# A nanobody against a BamE domain

The surface covered by this nanobody was mostly β-strand, with polar, charged and hydrophobic side chains lying close together. It belonged to an outer membrane protein assembly factor BamE domain-containing protein from Gammaproteobacteria.

Target sequence: MSSVFSSRTGTEVTTEQLASFKFGKTTREDVVSAIGNPTRKSELMGKEIWTYYFTMSTALGANRDENTVFEFDKKGVLLNAYKAGAMPGDSGNPLLNAAGR

Starting nanobody: QVQLVETGGGLVQTGGSLRLSCKASGRTDNVNIMGWFRQAPGKERDFVAKINLYIDTTTYADSVKGRFTISRDNASNMVYLLMNNLKPEDTAVYYCAARTIFGRPGSGPESYDYWGQGTQVTVSS

The predicted pose of the binder on its target:
Amino acid sequence: MSSVFSSRTGTEVTTEQLASFKFGKTTREDVVSAIGNPTRKSELMGKEIWTYYFTMSTALGANRDENTVFEFDKKGVLLNAYKAGAMPGDSGNPLLNAAGR
Amino acid sequence: QVQLVETGGGLVQTGGSLRLSCKASGRTDNVNIMGWFRQAPGKERDFVAKINLYIDTTTYADSVKGRFTISRDNASNMVYLLMNNLKPEDTAVYYCAARTIFGRPGSGPESYDYWGQGTQVTVSS
Repeated sequence: MSSVFSSRTGTEVTTEQLASFKFGKTTREDVVSAIGNPTRKSELMGKEIWTYYFTMSTALGANRDENTVFEFDKKGVLLNAYKAGAMPGDSGNPLLNAAGR
Repeated sequence: QVQLVETGGGLVQTGGSLRLSCKASGRTDNVNIMGWFRQAPGKERDFVAKINLYIDTTTYADSVKGRFTISRDNASNMVYLLMNNLKPEDTAVYYCAARTIFGRPGSGPESYDYWGQGTQVTVSS
């Protein structure tokens, strides 16, 4: 991989950064302080959803496009955080698991 | 649930242009990528272009770069594929596809959660 010939857009959330957040304790404000504002805020089933989109391509055409999803309760406390589609049958997204992945 | 409806297909001469449209309706709040695929008879469904609806980043297959342009109209939930300098090898059924923020990343059809029924594009010599 050569970073000299790559194009990067959005916010990459690393596995180390994800591991630094505490479910049930981390707040919206803590996440902003650590990684900035999300690409988009939305709602699903009463939860506030933050999406961090990241894309990278190289001169050789290799591409990454990733969503990192944060779910907050109504009080703004982190319930879950995960990279979308990360693991079959063991994702942190109950809707994907319930839909029969 | 998301419904996708393609329009704009048809017959066009080599060198001509055509614009495909895809209207998304239903629960579209968490759809963040829309794209186009195409399938010629007896072939697999091939990636053509995609756009990220949150930040407007676009990606194209090498075979269409410089000739095709994907764009969107946020106000109408429409995504377009402008196809210029068409060639007979562009003949295919073109499908609109959508990925939610929860979908798995990738460039293949397996990374898209919703599909339209397709529209035929035929490029005559």

All structures and outcomes here were computed, and none was measured at the bench. Numbering runs sequentially along each chain, not by an antibody scheme. Each mutant was built on the best design so far, the parent sequence, and mutations always refer to the nanobody.

## The strands and the loops that cover them

The first mutant, N52Y+Y54E, changed CDR2, where N52 lay against target Y53 and Y54 rested on target T39, R40 and T51. It was predicted to lower affinity sharply. No reliable complex emerged, and either crowding at position 52 or loss of the ring at 54 could have been responsible.

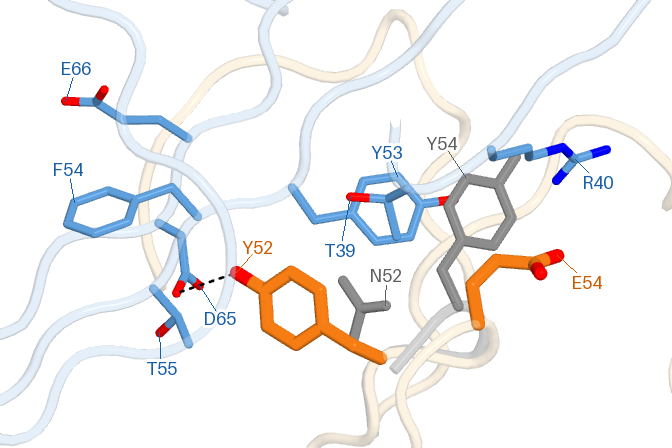
N52Y+Y54E near target T39, R40 and Y53, with old side chains gray, new ones orange and target residues blue. Here and below, any dashes link polar atoms that lie close in one sampled model; some don't hold up in repeat predictions, and the text doesn't count them.

I55T altered another CDR2 residue that leaned on target Y53. Relative to the parent sequence, predicted binding was far worse. The mutant found no convincing placement, perhaps because the smaller, more polar threonine covered the tyrosine poorly.

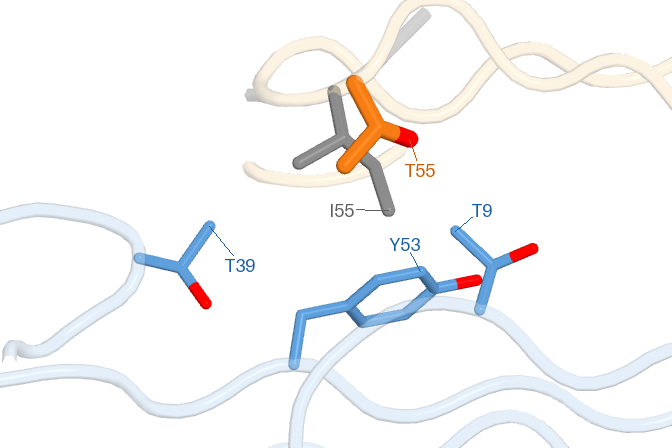
I55T laid onto the parent pose, with target T9, T39 and Y53.

I55F+F102Y revisited that position and changed CDR3's F102, which sat among target L44, V69, Y82 and L96. In the model it looked neither better nor worse, and it was not kept. The nanobody shifted: F55 spread over target T9, G10 and Y53 to T55, while Y102 retained target V69 and made a backbone hydrogen bond with target G85. New polar contacts with target R40 may have offset losses, including the bond from nanobody N30 to target S42.

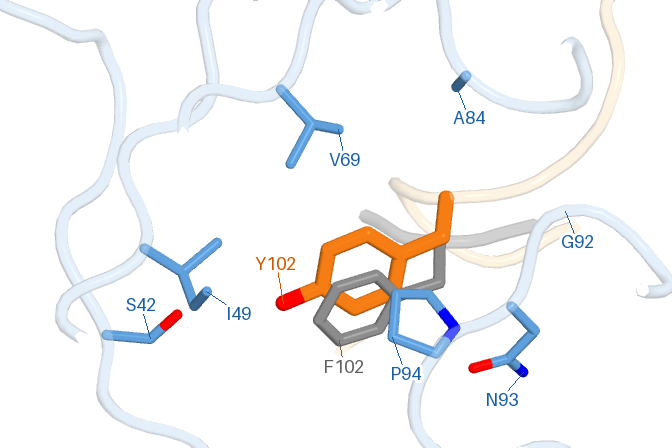
F102Y with target I49, V69, A84 and P94.

Y54I+G103L replaced the ring on target T39, R40 and T51, along with a CDR3 glycine that grazed target A84 and G85. The computed consequence was a large loss. With no dependable pose, the two mutations could not be told apart, although isoleucine offers less flat surface than tyrosine.

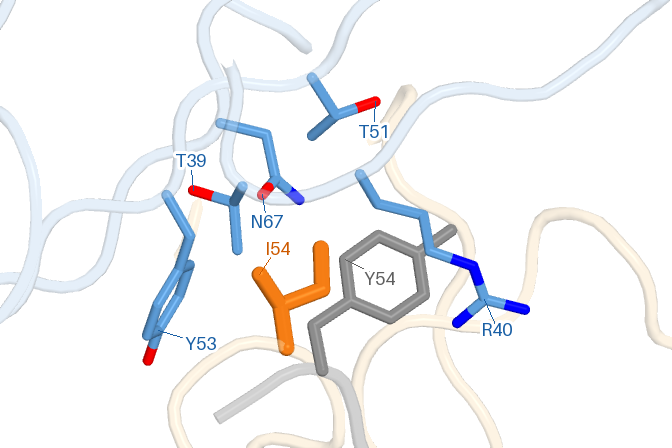
Y54I laid onto the parent pose, with target T39, R40 and T51.

N32D+R99N changed CDR1's hydrogen-bond partner for target N67 and CDR3's salt-bridge partner for target D65. Predicted engagement fell steeply, and no trustworthy complex formed. Adding a negative charge and removing a positive one probably suited this acidic neighborhood badly.

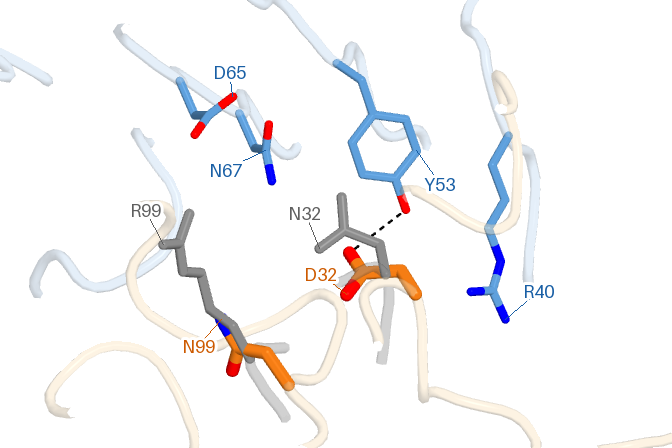
N32D+R99N with target D65 and N67.

## The far end of CDR2

T59Y enlarged a residue that had no steady contact with the target. It came out as probably tighter in the prediction and became the parent sequence. The tyrosine lay on target G61 and N63 and hydrogen-bonded to the G61 backbone, apparently reaching surface that threonine could not. Nanobody K50 also gained a hydrogen bond to target N63, and nanobody T57 settled onto target T9 and T55.

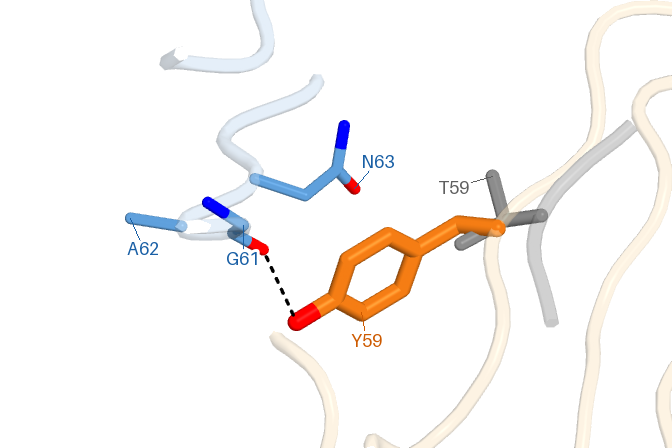
T59Y with target G61, A62 and N63.

T57I+D113E changed that threonine on target T9 and T55, plus a CDR3 aspartate with no lasting target contact. The pair was predicted to preserve affinity and was not carried forward. I57 touched only target T9 and E113 stayed clear, so the extra carbon seemed to buy nothing.

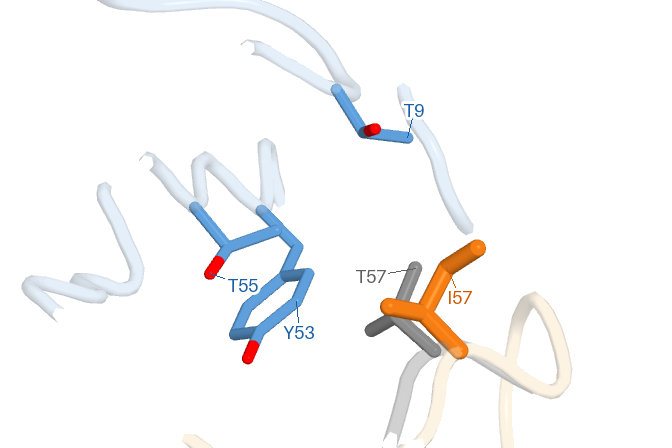
T57I with target T9, Y53 and T55.

## The tip of CDR3

G103T changed only the glycine that brushed target A84 and G85. Against the parent sequence, it was expected to bind far worse. No credible pose was found. The glycine's slight contacts did not explain this, though a β-branched residue may have strained the loop in this particular background.

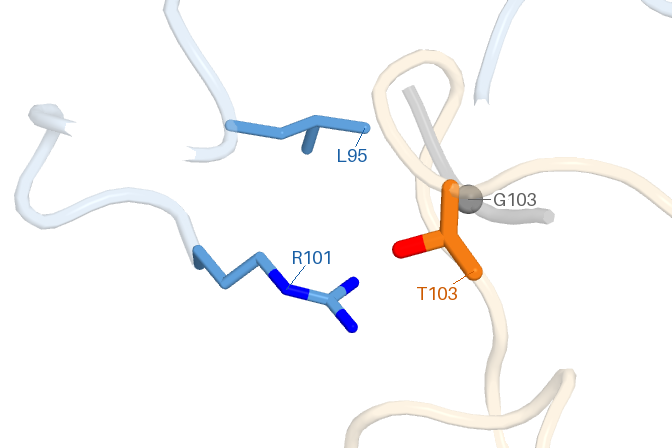
G103T laid onto the parent pose, with target L95 and R101.

Y54N+F102R removed two rings, one on target T39, R40 and T51, the other now on target L44, V69, Y82 and P94. It looked a much poorer binder in the model and did not dock reliably. Lost aromatic packing and a charge in a greasy patch were both plausible causes.

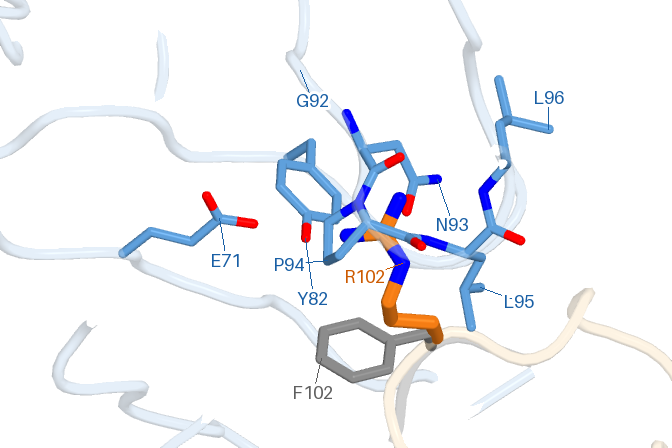
F102R laid onto the parent pose, with target Y82, P94 and L96.

T100L+G103N altered residues that only skimmed the target, T100 at N67 and G103 at A84 and G85. It made no real difference to predicted complex formation, and the parent sequence stayed. L100 made no steady contact, while N103 lightly touched target A84, G85 and S91. Position 103 could therefore hold a side chain, at least alongside L100.

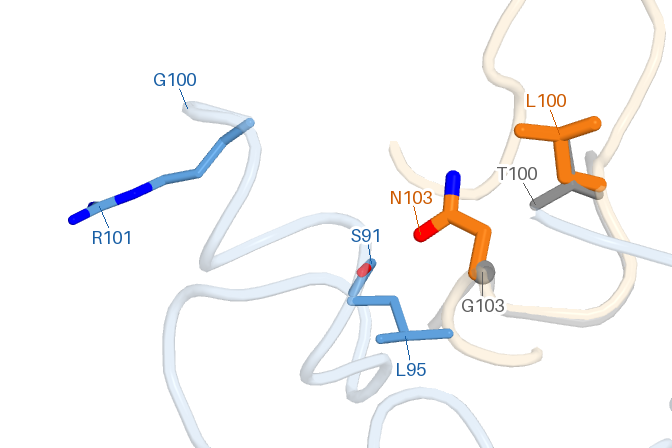
T100L+G103N with target S91, L95, G100 and R101.

## Around target Y53 and N67

N52D+D113E put a charge on the residue against target Y53 and lengthened the non-contacting aspartate. Modelled engagement waned drastically, leaving no clear pose. Because D113E had been tolerated alongside T57I, suspicion fell on N52D, which may have half-buried a carboxylate.

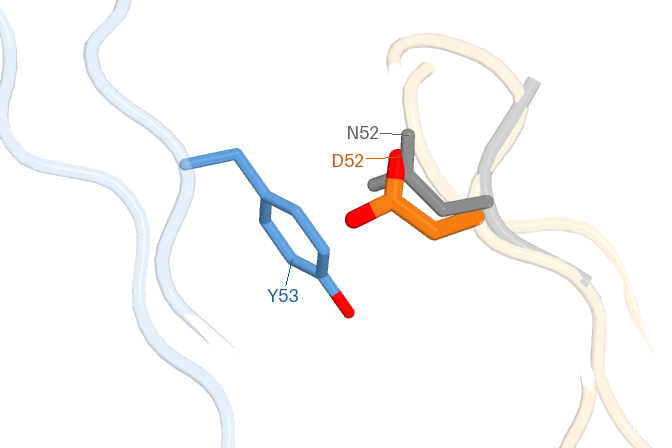
N52D laid onto the parent pose, with target Y53.

N32Y+I33P changed CDR1 neighbors: N32 hydrogen-bonded to target N67, and I33 rested on target Y53. The prediction flagged it as much looser, with no settled complex. Tyrosine may have been too large for the asparagine's place, or proline may have distorted the backbone.

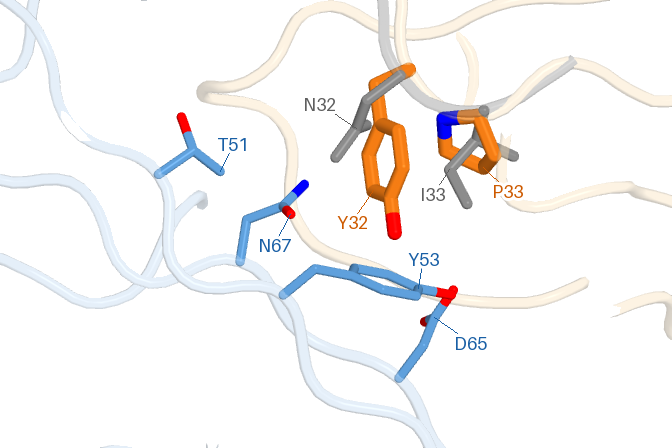
N32Y+I33P laid onto the parent pose, with target Y53, D65 and N67.

N32Y+N52E replaced the asparagines meeting target N67 and Y53, respectively. It was computed to lower affinity greatly, again without a usable pose. Both small neutral amides may have fitted spaces unsuited to bulk or charge, but neither mutation was isolated.

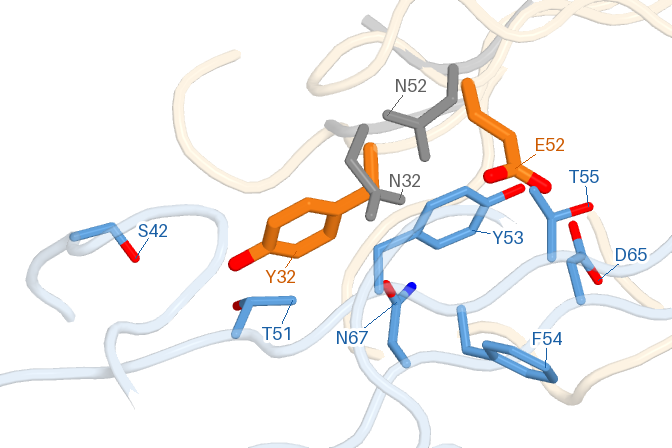
N32Y+N52E laid onto the parent pose, with target Y53, D65 and N67.

## The hydrophobic patch and the neighboring strands

F102H swapped the ring lying on target L44, V69, Y82 and P94. Compared with the parent sequence, predicted binding was far weaker. Histidine hydrogen-bonded to target Y82 and, backbone to backbone, to target G85, but the hydrophobic packing was gone, and nanobody T57 left target T55. The new bonds apparently could not repay the lost packing.

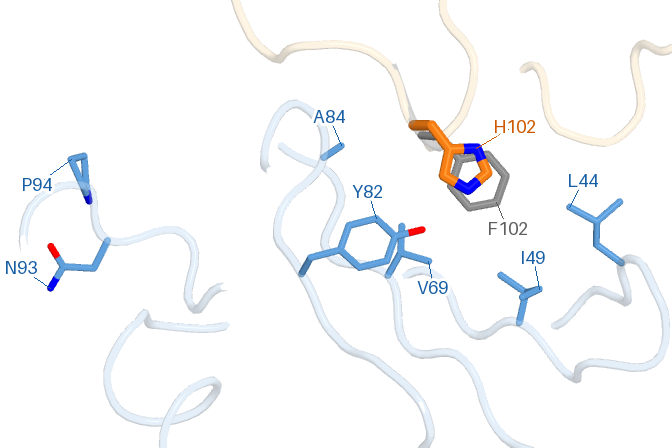
F102H with target L44, V69, Y82 and P94.

D113Y placed a ring where the aspartate had no steady target partner. It looked a far worse binder in the calculation and yielded no reliable pose. Contacts gave no explanation, although the acid may have helped shape CDR3.

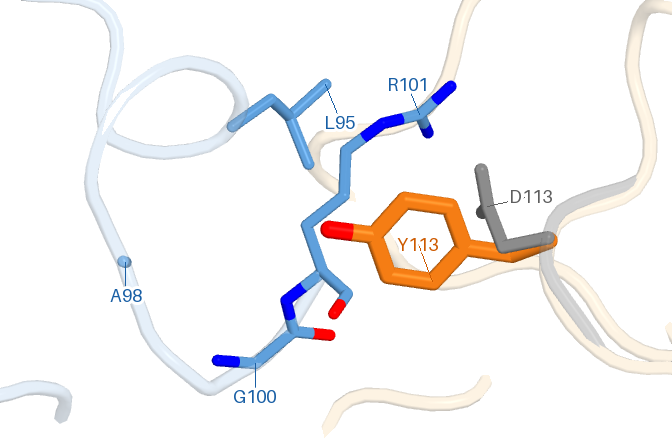
D113Y laid onto the parent pose, with target L95, A98 and R101.

N52Y came next on its own, replacing the asparagine against target Y53. The predicted consequence was a heavy loss, with no convincing complex. This mutation alone could thus have accounted for the first mutant's result, probably through crowding.

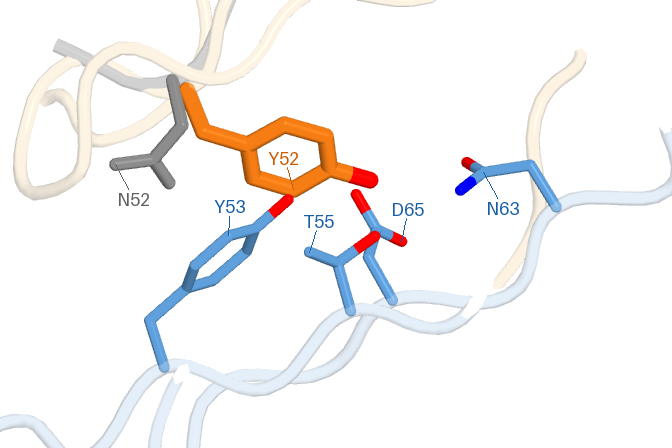
N52Y laid onto the parent pose, with target Y53, T55, N63 and D65.

F102L put an aliphatic side chain in place of the ring on target L44, V69, Y82 and P94. Computed engagement dropped severely, and no firm placement was found. Hydrophobicity alone seemed insufficient, suggesting that the patch needed a broad, flat group.

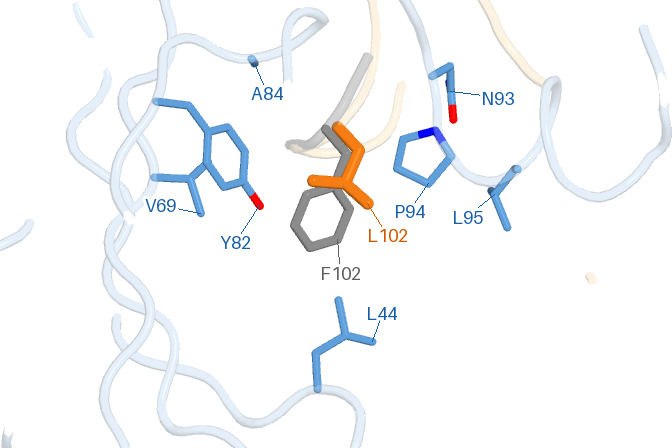
F102L with target L44, V69, Y82 and P94.

R27P+F102W changed the same phenylalanine and a CDR1 arginine that just reached target L44. It was flagged as probably tighter in the model and became the parent sequence. W102 packed against target L44, Y82 and G92 to P94 and hydrogen-bonded to Y82, while P27 met target L95. Nanobody I101 and D113 picked up target V69 and L96, respectively. The indole plausibly combined broad packing with a polar bond, though its share could not be separated from the proline's.

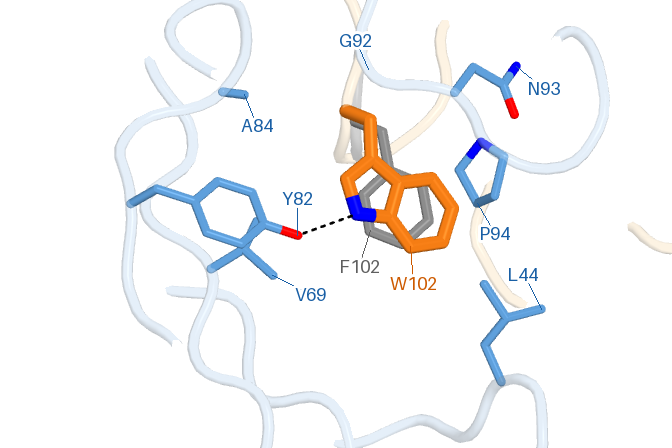
F102W with target L44, Y82, G92, N93 and P94.

Y54W+G103T changed the ring on target T39, R40 and T51 and the glycine skimming target A84 and G85. It was predicted to enhance affinity and was kept. W54 held the same partners, and T103 still made only glancing contact. Nanobody W102 and R104 both gained hydrogen bonds to the backbone of target G85, while P27 lost target L95. G103T alone had fared very badly on the earlier parent sequence, so its effect probably depended on context, perhaps W102 or W54. Neither mutation could be credited alone.

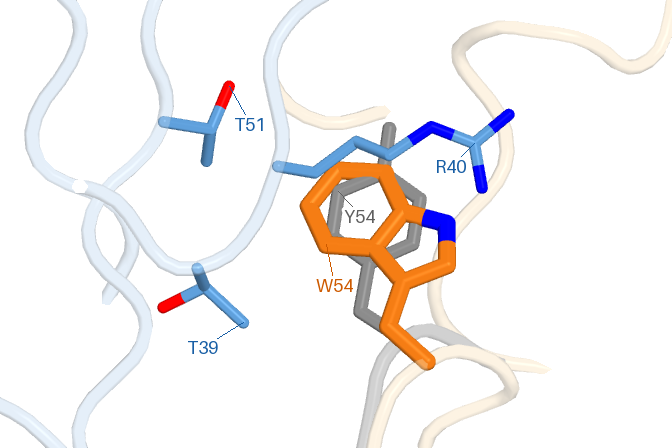
Y54W with target T39, R40 and T51.

## What the target wants

The best design carried R27P+Y54W+T59Y+F102W+G103T. It had a confidently modelled interface and was predicted to bind far better than the start.

Final nanobody: QVQLVETGGGLVQTGGSLRLSCKASGPTDNVNIMGWFRQAPGKERDFVAKINLWIDTTYYADSVKGRFTISRDNASNMVYLLMNNLKPEDTAVYYCAARTIWTRPGSGPESYDYWGQGTQVTVSS

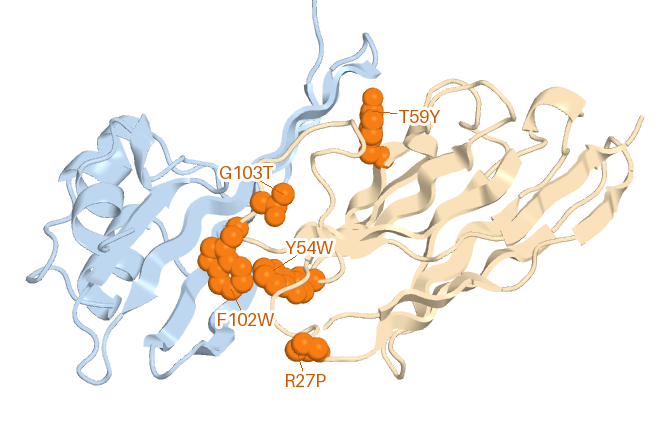
The final complex, with target pale blue, nanobody pale orange and side chains that differ from the start as orange spheres.

The predictions favored large aromatics at three nanobody positions: 102 on target L44 and Y82, 54 on target T39, R40 and T51, and 59 reaching target G61 and N63. Of the gains, only tyrosine at 59 was isolated. Between these anchors, they favored keeping a small neutral N52 and hydrophobic residues at 33 and 55 around target Y53.

The modelled polar contacts also argued for retaining nanobody K50 and R99 opposite target D65, N30 at target S42, and N32 and the I101 backbone at target N67. Main-chain bonds to target G85 completed the CDR3 contact.

The predictions disfavored bulk or negative charge at nanobody position 52, threonine at 55, tyrosine at 113, and histidine or leucine at 102. Every mutant with a non-aromatic residue at 54 or a change at 32 also fared badly, though always with a second mutation present. Position 103 appeared to depend on the rest of the sequence and is best reassessed in each new background.